The target is a bacterial ArsR-type helix-turn-helix protein, from a family known for DNA-binding regulators.

Target sequence: MPELDPIIHAPNRLRICAMLATSAELDFRLLKAQLDVSDSVLSKQLKALEDANYIEAKKRSYNGRPRTWVSLTDLGQLAFNNHVAALKSIINND

Starting antibody Fv: VH: EVQLAESGGGLVQPGGSLRLSCAASGFTFSDYDMHWVRQVTGNGLEWVSTINPEGQTFYSDSVKGRFTVSRENAKNALFLQINGLRAGDTAVYYCARSNDDLDYIFALWGRGTLVTVSS VL: DIQMTQSPSSLSASLGDRVTITCRASQTVGSILNWYQQKPGKAPKLLIYGAMFRQIGVPSRFSGSGSGTDFTLTISSLQPEDFATYYCQQHDESGKYTFGQGTRLEIK

Predicted starting complex, target first:
């Protein structure tokens, strides 16, 4: 029986995982724009996901402008899928 | 109201020069990357130049060494000095602004100013 | 330099049709792929940014998808105001911006 993942269930972390599940990589500023949060709020959310090994981050430079790219790991994708299954079970009164 | 308005286009002979201007209003001009994008009549769009809030400038290969982008933040104005003009530079020149968080999109556009290079 | 190729170059469609326009990059652009709409005599208008996110005010019938090299703009049910030319655009690590050649969508 899949259970809710307390790391993913936070509103912003759920939204982050959902966006990353539909894309290979997303840049930090795009995530920030979609969530409408500060840099520090987003960094804390990403840190929590990274500490769980659910995401990985890579840095690249574009004309001296650093960009951070974020993607789900295999573990993160599996954890997100299990979390979605648990949510569906709750909504359907299983 | 957030607006961009280009001016300074016109007819010029090959080898000539023009200075294009873009007047900005309704937003904090100094906070944004500003861009020039051009379009040959009946054809596609081509990025020309970018200047960021820190004053760093970037150019397409087709215009490097001939075009100079600048800004006067106190006047909410963007400029493009276009020198050594060729027939291939004939186009409508648009001024464009990025978004707050996203410097790689052209979120706001002016109406364009036509530059015609003819002999 | 990264080349952006759109398909088709033009197409005719009827009101209510589902339309798909594709954009292919010569190298991966990740998710830095934007879509613009341009009507005759007007400046381009941003529709989709980051491959899949609608700009504010853009109707939900417009959607974007794809990553890496292959991207798609879909209009689920054509409206009269959707007849225009559509462009994709990327930004790369060298600091350059490149547009596709455009797709003209005309009324059948």
């Amino acid at each position: 029986m899949p259970e809710l993942d307390p790391i993913i269930h936070a509103p912003n972390r759920l939204r982050i995982c959902a966006m990353l599940a539909t894309s290979a990589e997303l840049d930090f500023r795009l995530l920030k724009a979609q969530l409408d949060v500060s840099d520090s709020v987003l960094s804390k959310q990403l840190k929590a996901l990274e500490d769980a090994n659910y995401i990985e981050a890579k840095k690249r430079s574009y004309n001296g402008r650093p960009r951070t790219w974020v993607s789900l790991t295999d573990l993160g994708q599996l954890a997100f899928n299990n979390h979605v299954a648990a949510l569906k079970s709750i909504i359907n009164n299983d | 109201e957030v607006q961009l308005a280009e001016s300074g286009g016109g007819l010029v002979q090959p080898g000539g020069s023009l200075r294009l201007s873009c007047a900005a209003s309704g937003f904090t001009f100094s906070d944004y990357d500003m861009h020039w994008v051009r379009q040959v009549t009946g054809n596609g769009l081509e990025w020309v130049s970018t200047i960021n809030p820190e004053g760093q400038t970037f150019y397409s290969d087709s215009v490097k060494g001939r075009f100079t982008v600048s800004r006067e933040n106190a006047k909410n104005a963007l400029f493009l000095q276009i020198n050594g003009l060729r027939a291939g530079d004939t186009a409508v020149y648009y001024c464009a602004r990025s978004n707050d968080d996203l410097d790689y999109i052209f979120a706001l556009w002016g109406r364009g100013t036509l530059v015609t290079v003819s002999s | 330099d990264i080349q952006m190729t759109q398909s088709p170059s033009s197409l005719s469609a009827s009101l209510g049709d589902r339309v798909t326009i594709t954009c292919r990059a010569s190298q991966t652009v990740g998710s830095i792929l934007n879509w613009y709409q341009q009507k005759p005599g007007k400046a381009p208008k941003l529709l989709i940014y980051g491959a899949m996110f609608r700009q504010i005010g853009v109707p939900s019938r417009f959607s974007g998808s794809g990553s890496g090299t292959d991207f798609t703009l879909t209009i689920s049910s054509l409206q009269p105001e959707d007849f225009a030319t559509y462009y994709c655009q990327q930004h790369d690590e060298s600091g350059k911006y490149t547009f596709g050649q455009g797709t003209r969508l005309e009324i059948k």

The site spans helical residues (M19, T22, R29, L30, K32, Q34), a loop from S23 to D27, and two strands with their connecting turn (R60, Y62, N63, R65, R67, W69). It mixes positive charge with exposed hydrophobic side chains.

Antibody residues carry H: for the heavy chain or L: for the light chain, and target residues have no prefix. Numbering is sequential along each chain, not by an antibody scheme. Every structure and binding change here is a computational prediction, unconfirmed by measurement. Each mutant is made from, and compared with, the best design so far, called the working design.

## Mutant 1: H:Y104R

H:Y104, in CDR-H3, hydrogen-bonds to D27 and packs against R67. Arginine here is predicted to weaken binding. It forms a salt bridge with D27 and touches Y62, but also sits near R67, where repulsion between like charges probably outweighs the new pairing.

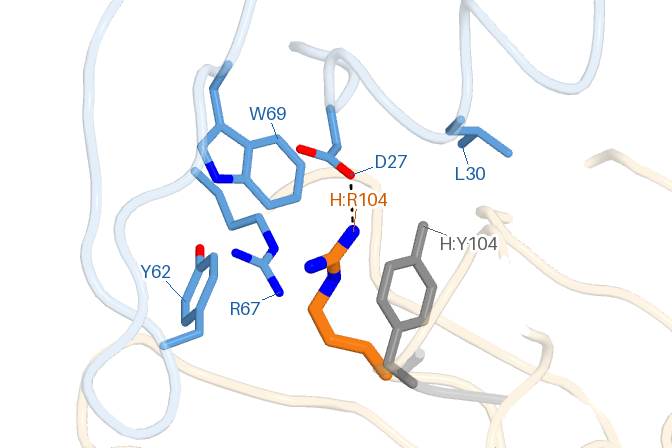
H:Y104R near D27, Y62 and R67, with the old side chain gray, the new one orange and target residues blue. Here and below, any dashes link polar atoms that lie close in one sampled model; the text counts only contacts that most of the models share.

## Mutant 2: H:Y104F

Phenylalanine removes only the hydroxyl with which this tyrosine can bond to D27. The mutation is predicted to be tolerated. The ring now lies against R29 and L30, which may compensate for its lost contacts.

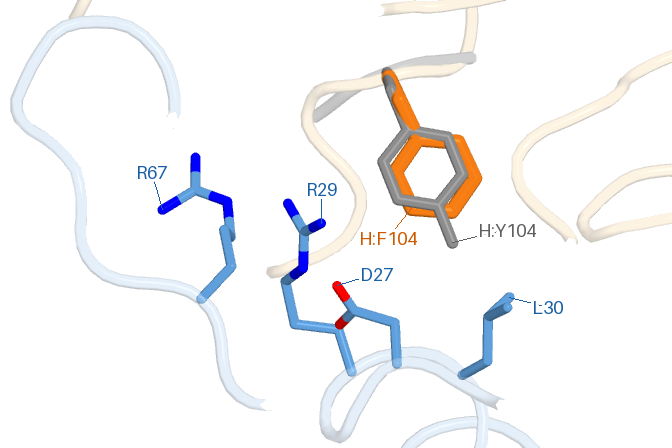
H:Y104F with D27, R29, L30 and R67.

## Mutant 3: L:S94Q

L:S94, in CDR-L3, only grazes N63. Lengthening it to glutamine is predicted to be harmless. A backbone hydrogen bond to N63 appears, but seems to add little.

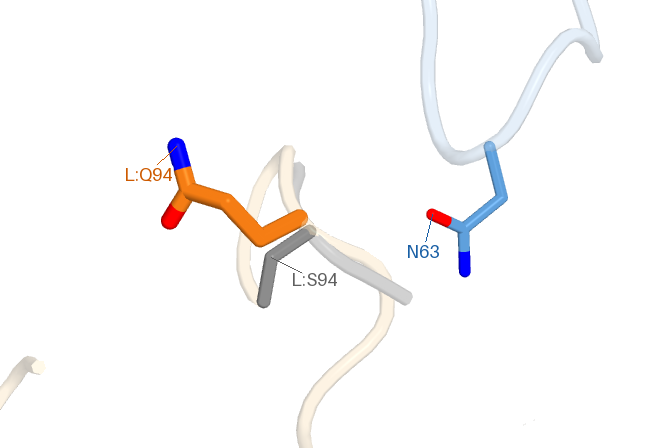
L:S94Q beside N63.

## Mutant 4: H:Y104D

Aspartate puts a short acid in place of the ring that contacts D27 and R67. The result is neither a predicted gain nor a loss. Salt bridges form with R29 and R67, while L:S31 loses its bond to the E25 backbone. Among these arginines, negative charge appears more acceptable than positive.

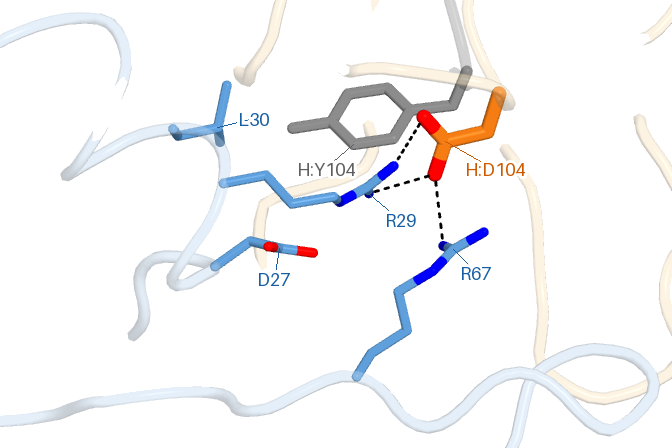
H:Y104D among D27, R29, L30 and R67.

## Mutant 5: L:D92F

L:D92, in CDR-L3, has only marginal contact with Y62. The phenylalanine mutant underperforms in silico. Its ring packs on R60, but neighboring L:E93 loses its packing and salt bridge there, and contacts around Y62 are reshuffled. The ring may displace more useful interactions than it supplies.

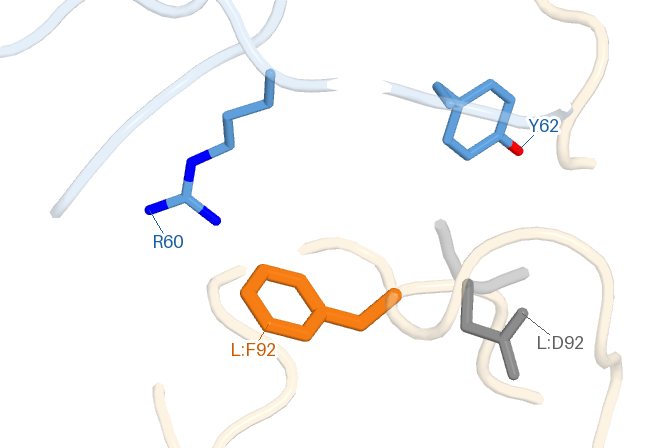
L:D92F with R60 and Y62.

## Mutant 6: L:Y49N

The framework residue L:Y49 rests against L30 and hydrogen-bonds to Q34. Changing it to asparagine is predicted to be harmful. The Q34 bond disappears and L30 is hardly contacted, suggesting that asparagine is too short for either job.

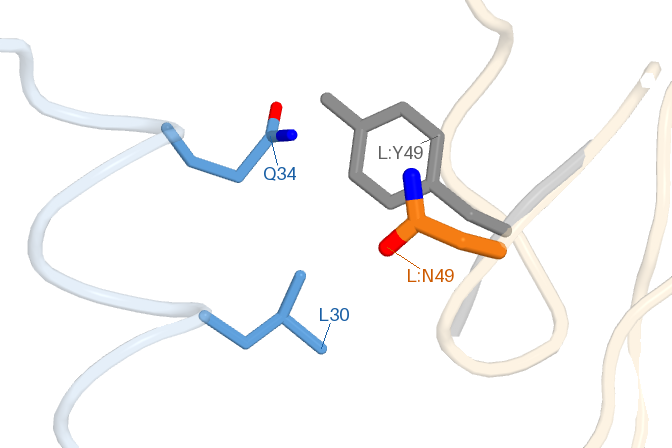
L:Y49N near L30 and Q34.

## Mutant 7: L:Y49W

Tryptophan offers a larger ring in place of the same tyrosine contacts with L30 and Q34. It is predicted to be severely damaging. The complex cannot be modelled reliably, so no contacts explain the result. Together with the asparagine mutant, it suggests a need for tyrosine's particular size and hydroxyl placement.

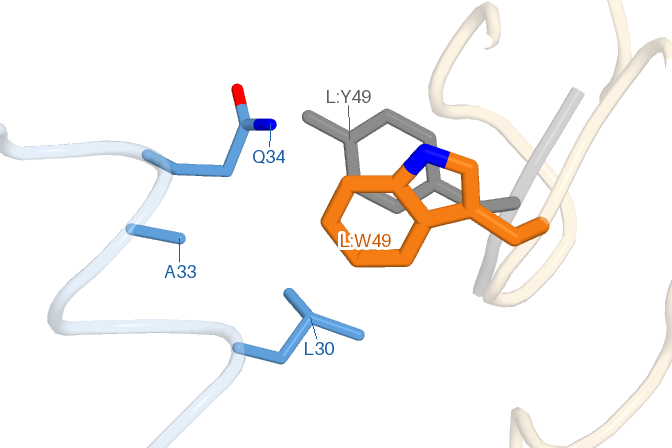
L:Y49W with L30, A33 and Q34.

## Mutant 8: L:H91L

L:H91, in CDR-L3, packs against Y62. Leucine in its place is predicted to be tolerated. It keeps that contact, so histidine's polar ring seems unnecessary.

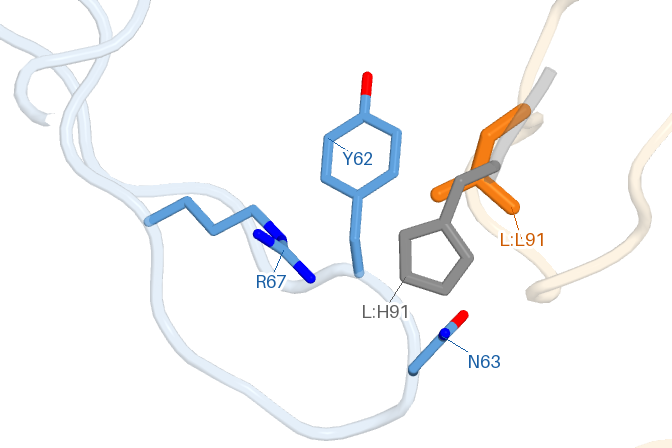
L:H91L near Y62, N63 and R67.

## Mutant 9: H:D103K

H:D103, in CDR-H3, forms salt bridges with R29, R65 and R67. Reversing its charge with lysine gives a large predicted loss. No dependable binding arrangement emerges, but repulsion from the arginine cluster is the likely cause.

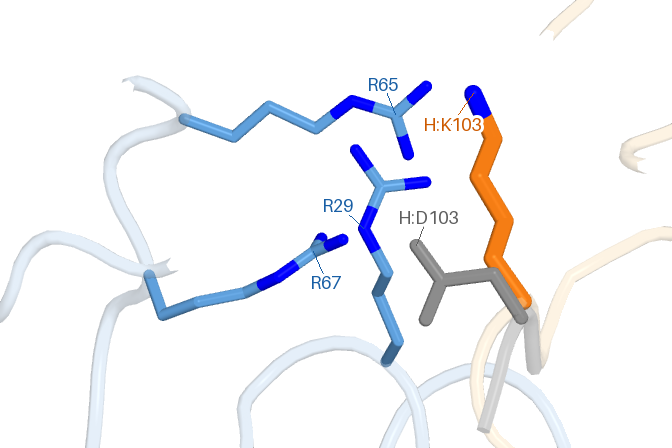
H:D103K with R29, R65 and R67.

## Mutant 10: L:H91V

Valine is a smaller, branched replacement for the histidine against Y62. It too is predicted to be harmless. The Y62 packing persists, again suggesting that simple nonpolar contact suffices.

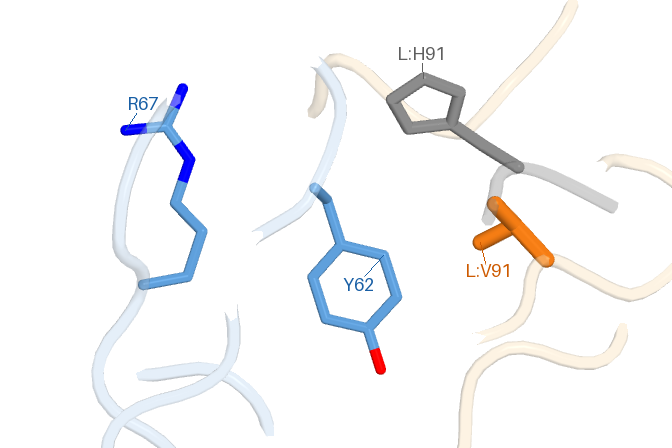
L:H91V beside Y62 and R67.

## Mutant 11: L:I32W

L:I32, in CDR-L1, packs against both Y62 and W69. Enlarging it to tryptophan is predicted to weaken binding. The ring keeps W69 and reaches D27, but both it and L:E93 lose contact with Y62. Compact isoleucine probably fits this aromatic pair better.

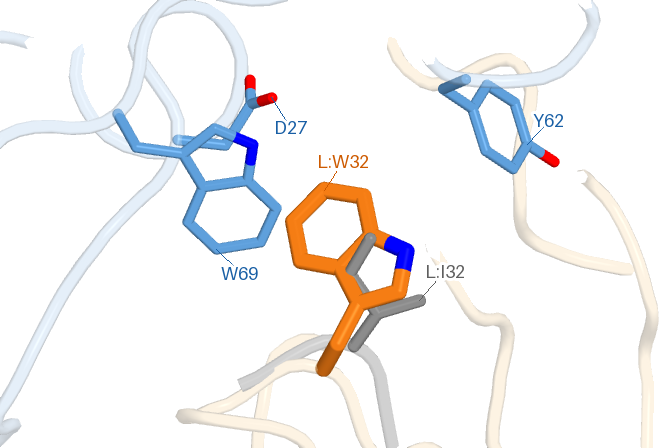
L:I32W with D27, Y62 and W69.

## Mutant 12: H:L102E

H:L102, in CDR-H3, lies against R29 and L30. Glutamate here is predicted to be damaging. That packing is lost and the acid ends up near D27, likely trading hydrophobic contact for repulsion. Even on an arginine-rich surface, an acid's immediate neighbors matter.

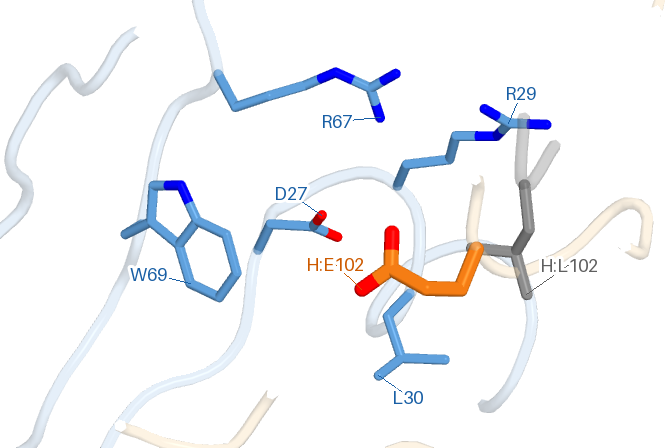
H:L102E near D27, R29 and L30.

## Mutant 13: L:M52E

L:M52, in CDR-L2, just brushes T22 and S23. Glutamate leaves predicted binding about the same. It hydrogen-bonds to both residues, but such bonds may merely replace those they would make with water.

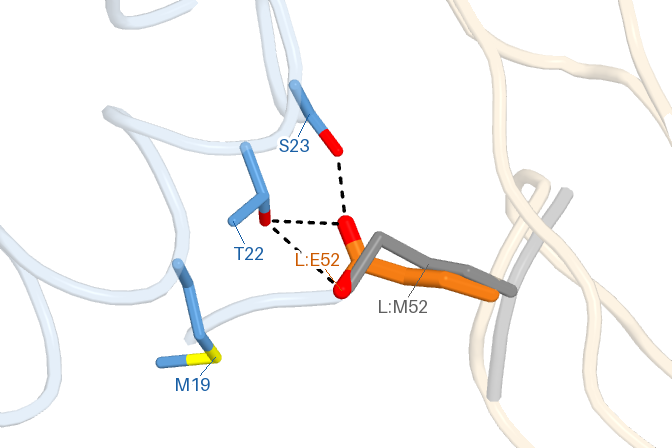
L:M52E with M19, T22 and S23.

## Mutant 14: H:L102F

Phenylalanine replaces the leucine against R29 and L30 with an aromatic ring. The mutation is predicted to be tolerated. Packing on R29 goes but that on L30 remains, which, unlike the glutamate case, may preserve the position's main role.

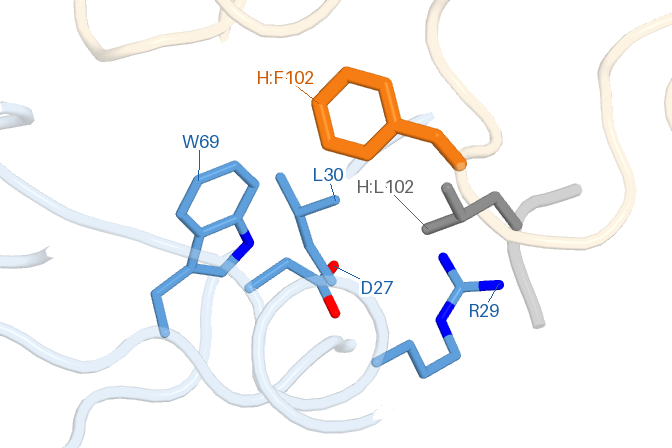
H:L102F near D27, R29 and L30.

## Mutant 15: L:G95E

L:G95, in CDR-L3, makes scant contact with N63. Glutamate brings no clear predicted gain or loss. It packs on Y62 and N63 and bonds to the N63 backbone, while H:D33, H:N52 and H:D103 also gain bonds to N63. These contacts do not explain the unchanged outcome.

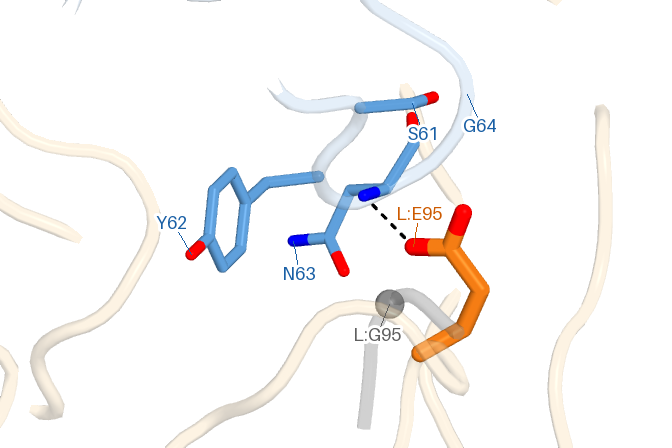
L:G95E beside Y62 and N63.

## Mutant 16: L:G30H

L:G30, in CDR-L1, has no persistent contact with the target. Histidine here is predicted to be advantageous, and the mutant becomes the working design. The new residue packs against E25, R60 and W69, hydrogen-bonds to E25 and R60, and makes a backbone hydrogen bond with W69. Its polar ring probably fills unused space without displacing existing contacts.

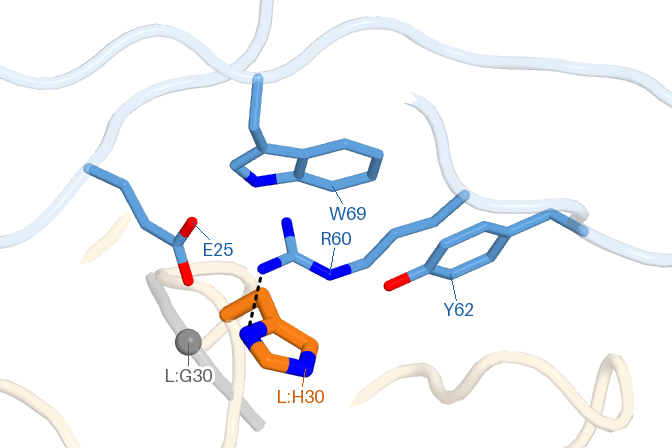
L:G30H with E25, R60, Y62 and W69.

## Mutant 17: L:F53M

L:F53, in CDR-L2, covers M19, L26, L30 and Q34. With L:G30H retained, the methionine mutant underperforms in silico. It loses L26 while keeping the others, suggesting that a slender chain covers this largely hydrophobic patch less well than a broad ring.

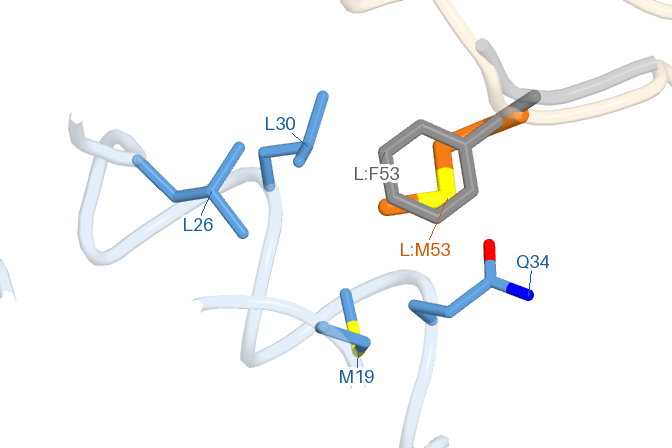
L:F53M with M19, L26, L30 and Q34.

## Mutant 18: L:S31N

L:S31, in CDR-L1, hydrogen-bonds to the E25 backbone. Asparagine, added alongside L:G30H, is predicted to strengthen binding and is carried forward. It gives up the E25 bond, but packs on L26 and hydrogen-bonds to D27 and W69. The longer amide, both a donor and an acceptor, probably links partners that serine cannot reach.

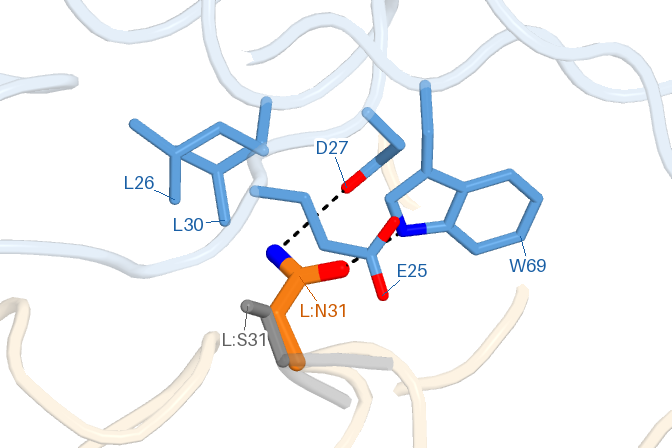
L:S31N among E25, L26, D27 and W69.

## The resulting design

The best design overall is L:G30H/L:S31N. It far outperforms the starting Fv in silico, although its modelled interface is only moderately certain. Some contacts shift along the way: H:D103 pairs with R65 and R67 but no longer R29, and L:E93 packs on R60 without a salt bridge.

Final sequence: VH: EVQLAESGGGLVQPGGSLRLSCAASGFTFSDYDMHWVRQVTGNGLEWVSTINPEGQTFYSDSVKGRFTVSRENAKNALFLQINGLRAGDTAVYYCARSNDDLDYIFALWGRGTLVTVSS VL: DIQMTQSPSSLSASLGDRVTITCRASQTVHNILNWYQQKPGKAPKLLIYGAMFRQIGVPSRFSGSGSGTDFTLTISSLQPEDFATYYCQQHDESGKYTFGQGTRLEIK

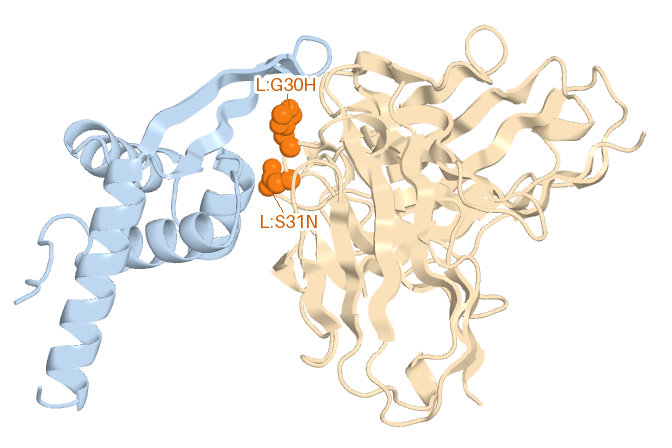
The whole final complex, with the target pale blue, the antibody pale orange and the L:G30H/L:S31N side chains as orange spheres.

## What this target wants

The predictions favor an acid at H:D103, facing R65 and R67. H:D33 and H:D101 also pair with R65 and K32, though neither is tested by mutation. The patch around L30 favors tyrosine at L:49, a broad ring at L:F53, and leucine or phenylalanine at H:102.

Near W69, the predictions favor compact isoleucine at L:32, preceded by polar side chains that both pack and hydrogen-bond: histidine at L:30 and asparagine at L:31. There is more freedom at L:91, which accepts leucine or valine, and H:104, which accepts phenylalanine or aspartate. Extra hydrogen bonds from L:52, L:94 or L:95 bring no clear predicted benefit.

The predictions argue against positive charge at H:103 or H:104, an acid at H:102 beside D27, bulky rings at L:32 or L:92, and either shrinking or enlarging L:Y49.